Student: The target is a bacterial heme oxygenase: MTEAKKNAQIDREKVSNENTTEPRTGRVDAPLATVRGKDEVTFAQRLRAETAQAHRFAESTNFVKGILKGVMDLESFANMQAGMYLVYEALEAELDRHKDHPLVSRVYFPVLSRKAALEEDLEFLYGEDWQSKVRSTPARQEYVDRIHWLGDNDPDLLVAHSYTRYLGDLSGGQVIAKIARRSLGLEGPDGLRFFDFEKIDSAKAFKDEYRSRLNNLPLSDLRASEIIDEAKQVFALNQRLFEELEGSWIRTLANCLPLGFNRRKRA

The starting binder is a nanobody, numbered sequentially along its chain: EVQLVESGGGLVQPGGSLRLSCVGSGRIYRIDDMGWYRQAPGQEPEFLARINSVRTIYYADSVKGRFTISRDLAKSTVYLQMDYLKPEDTAVYYCNAEIIFDPDDAWGQGTQVTVSS

In silico complex, binder last:
């Protein structure tokens, strides 16, 4: 309650311009019973349904399970944050460049921005010379190049990147930060600002507003399909990023799974 | 997939109390926030209460002081204690869960609460 930010009314254009974090007070998404695909499928529902494999990538969660089980080491965590920095730096540059664009403007929320938080995290994790430790790799460059290509050639499709990155990363950050803090030996917010959307008090309410904005985009059927296809590409780009991360943390994740308490933990 | 099942609804007289439960099953390690919503006939859905995994709680003004949300993390269960019930509390009550790293929510099927003489 005390940390909830009140925003009784959100003007769609004004939300983009005023950096407000609170969706409309008292409004909620329709319950599943009212939207179970009876008469009308919204764009947000279609996006969810048609990217089910993309959700499965996020849900495969070997990286998330590593964090949750406390087996990811600090070096692997910092390397992941470095990759996220390059991606978010590119994405936010293009979103800012296109903040007045007819589609991007409707889902433009500076309060979602992760670049500054990642800079603080990387400075903590690597020290003052952190920029020299953040290196491009083939998968990182491929992702960054796609984002910039869209900014130059088809900014509509930046909506797919914004949706996929931000709403996924917004969900569950406090749980992840708590576990990571304990398992990585971190204190307070140090190294973990990426997971803290400090200007968003309710992730659920914010995601409801974001999905409402998606549902009101003026899209042809073809354009909607193209945004959905780009969201599938975001998953493919993410998968290649994670495949480049060190195999040792993947093996550590496998050891931490509760696959049989009696196998790996008997000493 | 996370599944949510509500229970505890029913008929109650004005001024009475009712306790709703919502049990999560499936990939429950991915559940973060849980909350309660309701929808009365002919009305828009309404937020009631949410509780996160570190037990920070939010209430709608309309139910503050009468409704209490609580959570048993070990059982992946959220509760809604509803006191001093009024006829206008009559609705289908829905459980919702935020899922870690997922832009989508999980919803239960709902449980009917009817407050009438």
């Amino acid at each position: 309650m005390t940390e909830a930010k009140k925003n009784a009314q959100i003007d769609r254009e004004k939300v983009s311009n005023e950096n407000t974090t609170e969706p409309r007070t008292g409004r909620v998404d329709a319950p599943l019973a009212t939207v179970r695909g009876k008469d009308e499928v919204t764009f947000a529902q279609r996006l969810r349904a048609e990217t089910a494999q993309a959700h499965r990538f996020a849900e495969s969660t070997n990286f998330v399970k590593g964090i949750l089980k406390g087996v990811m080491d600090l070096e692997s965590f910092a390397n992941m944050q470095a990759g996220m920095y390059l991606v978010y730096e590119a994405l936010e540059a293009e979103l800012d460049r296109h903040k007045d664009h007819p589609l991007v403007s409707r889902v433009y929320f500076p309060v979602l921005s992760r670049k500054a938080a990642l800079e603080e995290d990387l400075e903590f994790l690597y020290g003052e010379d952190w920029q020299s430790k953040v290196r491009s790799t083939p998968a990182r460059q491929e992702y960054v190049d796609r984002i910039h290509w869209l900014g130059d050639n088809d900014p509509d499709l930046l909506v797919a990147h914004s949706y996929t990155r931000y709403l996924g990363d917004l969900s569950g950050g406090q749980v992840i930060a708590k576990i990571a803090r304990r398992s990585l030996g971190l204190e307070g917010p140090d190294g973990l600002r990426f997971f803290d959307f400090e200007k968003i008090d309710s992730a659920k309410a914010f995601k409801d507003e974001y999905r409402s904005r998606l549902n009101n985009l003026p899209l042809s059927d073809l354009r909607a399909s193209e945004i959905i296809d780009e969201a599938k590409q975001v998953f493919a780009l993410n998968q290649r990023l994670f495949e480049e991360l060190e195999g040792s943390w993947i093996r550590t994740l496998a050891n931490c799974l509760p696959l049989g308490f009696n196998r790996r933990k008997r000493a | 997939e996370v599944q949510l099942v509500e229970s505890g609804g029913g008929l109650v007289q004005p001024g009475g109390s009712l306790r709703l439960s919502c049990v999560g099953s499936g990939r429950i390690y991915r559940i973060d926030d849980m909350g309660w919503y309701r929808q009365a006939p002919g009305q828009e859905p309404e937020f009631l209460a949410r509780i996160n995994s570190v037990r920070t709680i939010y209430y709608a003004d309309s139910v503050k002081g009468r409704f209490t949300i609580s959570r048993d993390l070990a059982k992946s269960t959220v509760y809604l204690q509803m006191d001093y019930l009024k006829p206008e509390d009559t609705a289908v009550y829905y459980c919702n869960a935020e899922i870690i790293f997922d832009p989508d929510d999980a919803w239960g099927q709902g449980t009917q609460v009817t407050v009438s003489s």

Where does it sit?

Tutor: On a mostly helical site. The binder's CDR3 loop lies against the target's Tyr163 to Ile176 stretch and reaches the basic Arg48, Lys204, Lys207 and Arg211. CDR1 meets target Glu59 and Leu68. Every structure here is a computed model, and every binding outcome a prediction drawn from it.

Student: What do I100L and F101L do?

Tutor: They score far below the start, which remains the incumbent. Binder Ile100 lies against target Gly172, Val175 and Ile176, and Phe101 against Ile176 and Phe195. With two leucines, the binder cannot be placed reliably, suggesting that shape matters here as well as hydrophobicity.

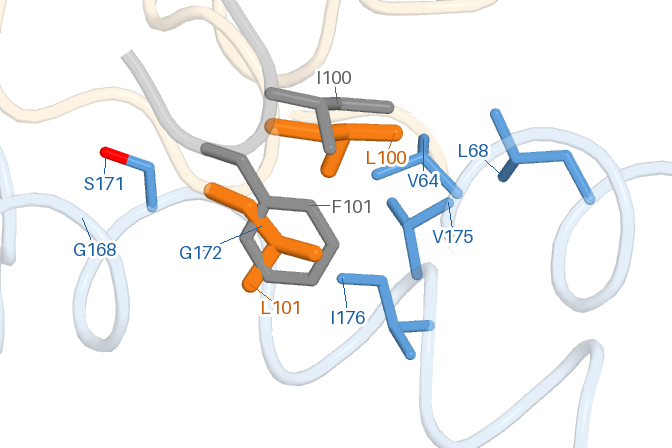
I100L and F101L near target Gly172, Val175 and Ile176, with old side chains gray, new ones orange and target residues blue. Dashes in these pictures mark polar contacts in a single prediction; the text follows the consensus of the predictions, so the two can differ.

Student: And R30Y with V54E?

Tutor: That scores level with the incumbent and is not kept. Position 30 trades a salt bridge to target Glu59 for contact with Leu68. Binder Glu54 pairs with target Lys178, and Glu1 with Arg56, so gains may offset the loss.

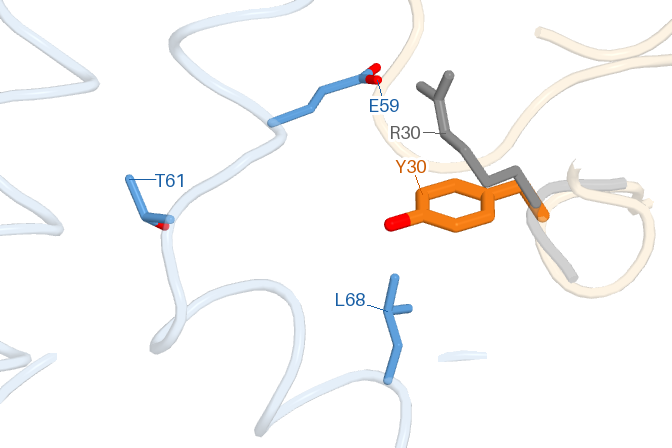
R30Y with target Glu59, Thr61 and Leu68.

Student: What about Y29S and R30S?

Tutor: The pair scores below the incumbent. Tyr29's contact with target Leu68 and Arg30's salt bridge to Glu59 both vanish, and the binder shifts. Serines are probably too short to reach.

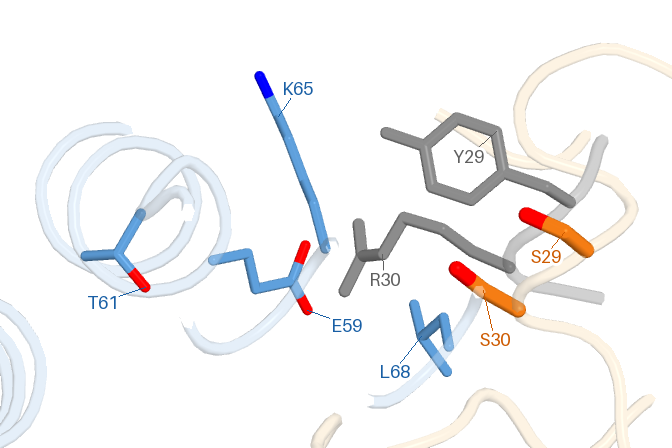
Y29S and R30S with target Glu59, Lys65 and Leu68.

Student: How does the trial of R50Y, I99F and F101M fare?

Tutor: It scores above the start and becomes the incumbent. In a shifted pose, binder Tyr50 keeps contact with target Lys204 and adds a hydrogen bond to Ser202; removing a positive charge beside lysine may help. Flexible Met101 fits against target Val64, Asp169 and Phe195, retaining the backbone bond to Ser171. Phe99, like the isoleucine, only grazes Ser171. No single change can claim the credit.

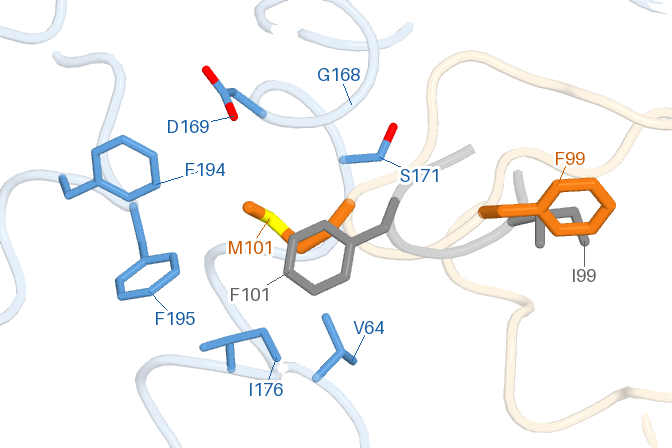
I99F and F101M with target Val64, Asp169, Ser171 and Phe195.

Student: What happens with D32A and D105G?

Tutor: The design scores far below the incumbent, with no dependable placement. Binder Asp32 hydrogen-bonds to the target's Gly172 backbone, and Asp105 forms salt bridges with Arg48 and Arg211. Neither alanine nor glycine has a side chain for such bonds.

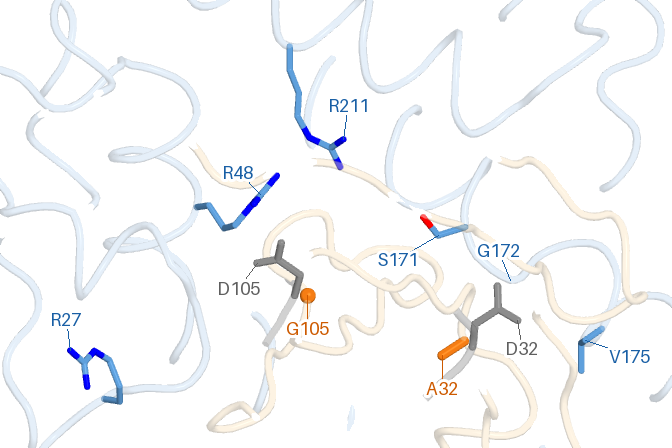
D32A and D105G with target Arg48, Gly172 and Arg211.

Student: And R27Q with D104N?

Tutor: This one scores above the incumbent and replaces it. Binder Arg27 sits near target Arg56, a likely repulsion that neutral glutamine removes. Asn104 keeps the aspartate's contact with target Arg48 and adds a hydrogen bond to Tyr163, as an amide can donate as well as accept. Either change could outweigh the bond lost between binder Thr56 and target Gln174.

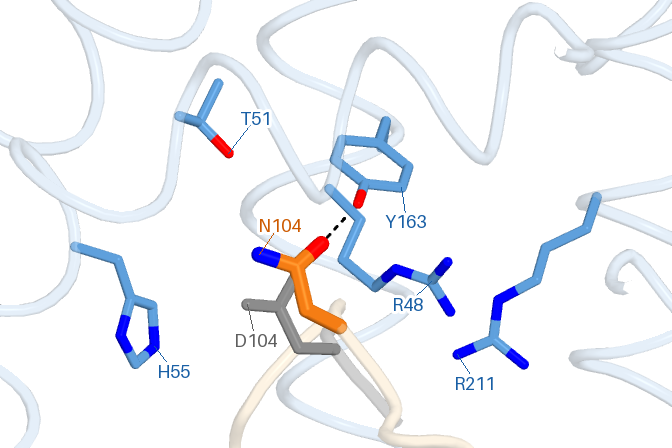
D104N with target Arg48, His55 and Tyr163.

Student: Next, R30Q and M101L?

Tutor: Together they score far below the incumbent. Binder Arg30 only brushes target His55, and glutamine finds no lasting partner. As the pose moves, Leu101 touches target Ile176 but loses methionine's contacts with Val64, Asp169 and Phe195, plus a backbone bond to Gly168. A branched side chain may fit less well there.

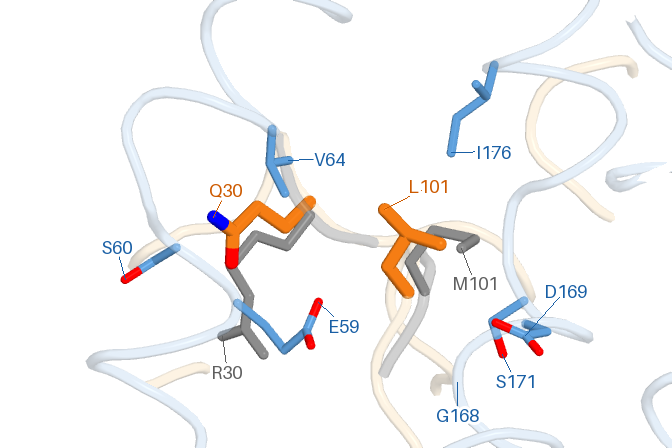
R30Q and M101L with target Glu59, Val64, Asp169 and Ile176.

Student: What of D33Y and M101W?

Tutor: They score about even, so the incumbent stays. Binder Tyr33 rests on target Ser171 and Lys204, which the aspartate scarcely reaches. Trp101 keeps both backbone bonds and extends to target Ile67, Met80, Met84 and Phe242. The pocket evidently has room, though the added contacts bring no predicted gain.

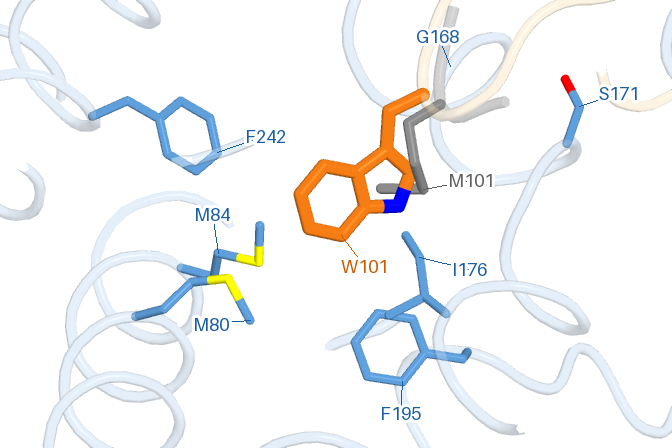
M101W with target Met80, Met84, Phe195 and Phe242.

Student: How about I100R, P103R and D105N?

Tutor: Far below the incumbent is where they score, and the pose becomes uncertain. Binder Ile100 covers target Gly172 and Ile176, while Pro103 nestles against Tyr163, Thr164 and Leu167. Long, charged arginines probably suit neither spot, and Asn105 lacks the charge that pairs with target Arg48 and Arg211.

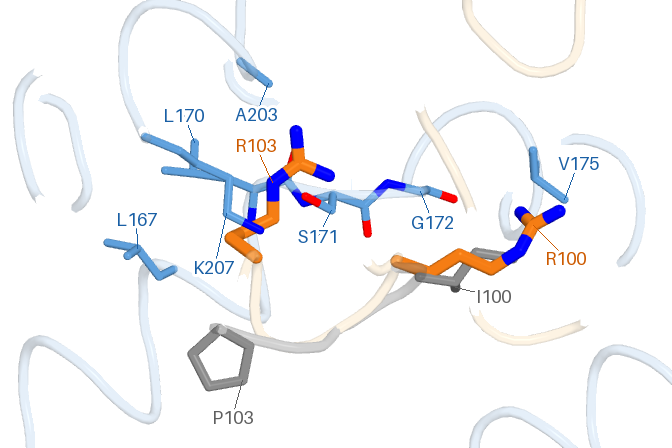
I100R and P103R, laid onto the incumbent's pose, with target Leu167, Gly172 and Lys207.

Student: And Y50W with D102Y?

Tutor: The score is essentially unchanged, and the incumbent holds. Binder Trp50 stays on target Lys204 without tyrosine's bond to Ser202. In a shifted pose, Tyr102 lies against target His55 and Phe235, giving up the hydrogen bonds that position made with His55, Gly168 and Lys207. Nonpolar contact may compensate.

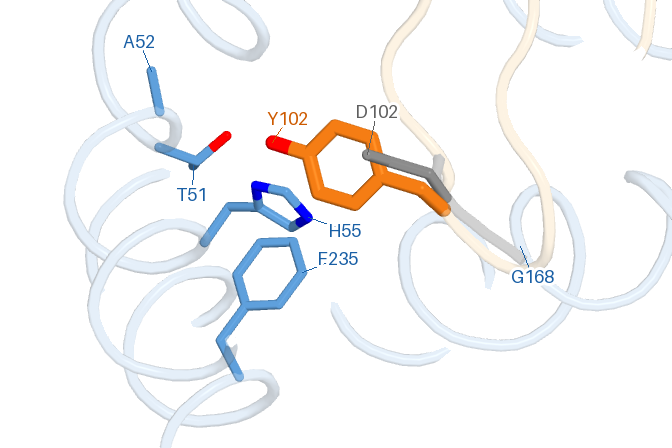
D102Y with target His55, Gly168 and Phe235.

Student: What comes of R30D, N96P and D105I?

Tutor: They score far below the incumbent and yield no trustworthy complex. Binder Arg30 has little contact to lose, but proline cannot supply Asn96's hydrogen bond to target Lys204 and may distort the loop's base. Isoleucine cannot replace Asp105's salt bridges.

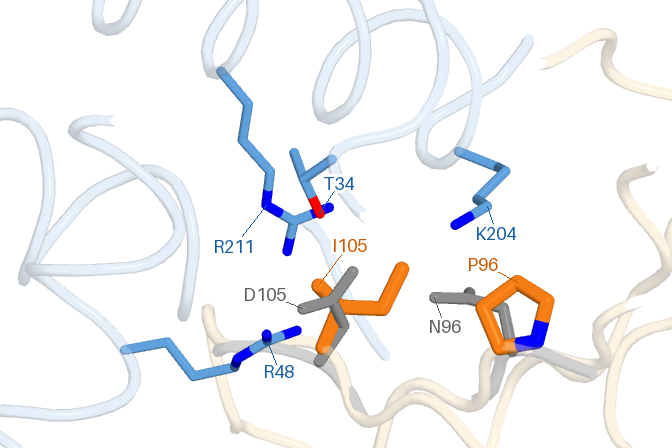
N96P and D105I, laid onto the incumbent's pose, with target Arg48, Lys204 and Arg211.

Student: Then D32E, Y50F and N52A?

Tutor: This trial scores far below the incumbent. Binder Glu32 preserves the bond to target Gly172, but Phe50 lacks the hydroxyl for Ser202, and Ala52 loses asparagine's bond to Gln174. The pose shifts, and binder Asp102's backbone releases target Lys207. These losses may add up, although Trp50 also lacks the Ser202 bond in a design that scores level.

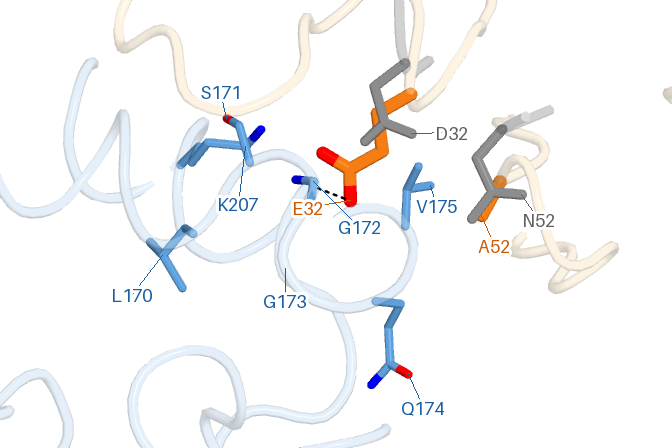
D32E and N52A with target Ser171, Gly172 and Gln174.

Student: What about D32N, V54E and T56I?

Tutor: They score on a par with the incumbent and are set aside. The pose adjusts, and binder Asn32 still touches target Gly172 without the hydrogen bond, so that bond seems dispensable. Positions 54 and 56 have little target contact before or after.

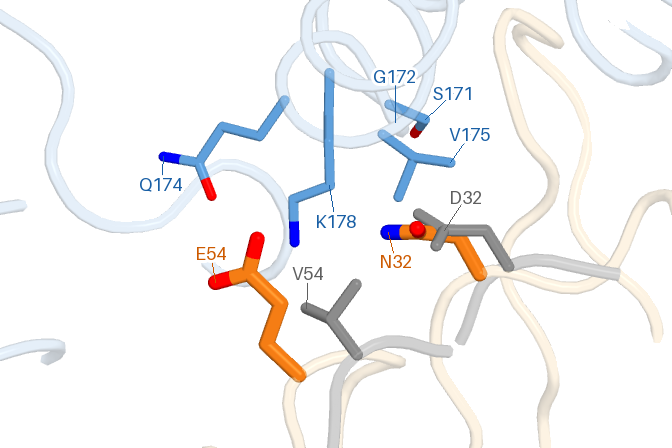
D32N and V54E with target Gly172, Gln174 and Lys178.

Student: And N96T, M101L and D102E?

Tutor: That combination scores below the incumbent. With the binder repositioned, Thr96 loses the bond to target Lys204, and Leu101 keeps Val64 and Phe195 but loses Asp169 and the backbone bond to Gly168. Glu102 still bonds to target His55, but its backbone no longer holds Gly168 or Lys207. Any of these could contribute.

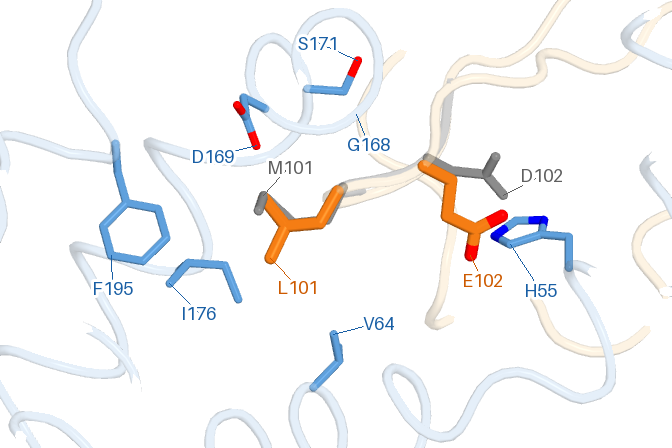
M101L and D102E with target His55, Val64, Gly168 and Phe195.

Student: How do V54T and P103T do?

Tutor: They score far below the incumbent. Position 54 loses only marginal contact, and Thr103 keeps proline's target partners, so their own contacts don't explain it. The pose shifts, costing binder Asn104 its bond to target Tyr163 and Asp105 its close fit against Arg211. Proline's rigid ring may hold this loop in shape.

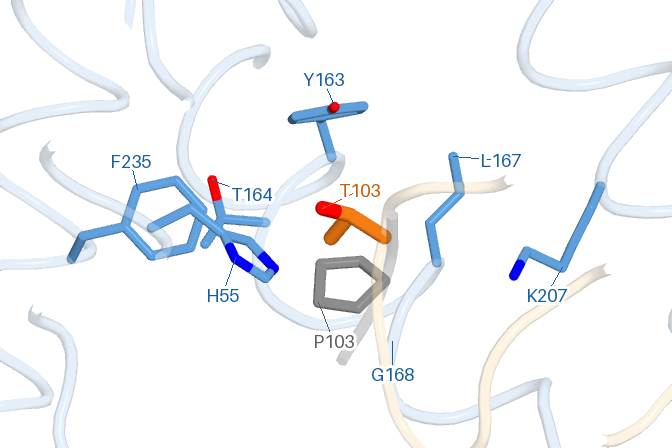
P103T with target Tyr163, Thr164 and Leu167.

Student: And V54E with D102L?

Tutor: The pair scores above the incumbent and takes its place. Binder Glu54, like the valine, stays peripheral. Leu102 exchanges hydrogen bonds for a fit against target His55, Ala58 and Glu59, removing a negative charge near that glutamate. The pose shifts, letting binder Arg30 bond to the backbone of target Ala58 and Glu59, and Val2's backbone to Glu59. Since V54E also appears in two level trials, leucine is the likelier cause, though it is never tested alone.

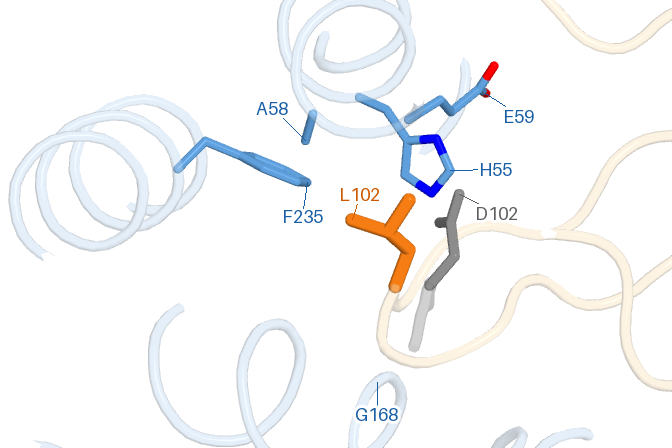
D102L with target His55, Ala58 and Glu59.

Student: Which design is best overall?

Tutor: That one, which scores far above the start with a confidently modeled interface. It carries R27Q, R50Y, V54E, I99F, F101M, D102L and D104N: EVQLVESGGGLVQPGGSLRLSCVGSGQIYRIDDMGWYRQAPGQEPEFLAYINSERTIYYADSVKGRFTISRDLAKSTVYLQMDYLKPEDTAVYYCNAEFIMLPNDAWGQGTQVTVSS

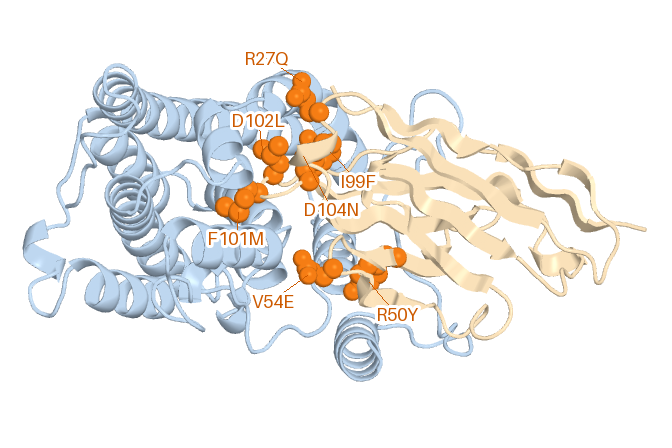
The final complex, target pale blue and binder pale orange, with side chains that differ from the start as orange spheres.

Student: So what does this target want from a binder?

Tutor: The predictions favor a CDR3 with a nonpolar middle and acidic flanks. Binder Ile100 covers target Val175 and Ile176, while methionine at 101, or a tolerated tryptophan, bonds through its backbone to Gly168 and Ser171. Phe99 and Leu102 lie along target His55 and Glu59, Pro103 sits on Tyr163 and Leu167, and Asn104 bonds to Tyr163. Binder Glu98 and Asp105 answer the target's Arg48, Lys204, Lys207 and Arg211.

Around that core, they favor hydrogen-bonding side chains at binder positions 50 and 96, facing target Ser202 and Lys204, large ones at 29 and 30, and a neutral one at 27. They argue against removing Asp105's charge, replacing Pro103 or Ile100, putting leucine at 101, or shrinking 29 and 30 together. Each warning comes from combined changes, so the blame on any one residue remains an inference.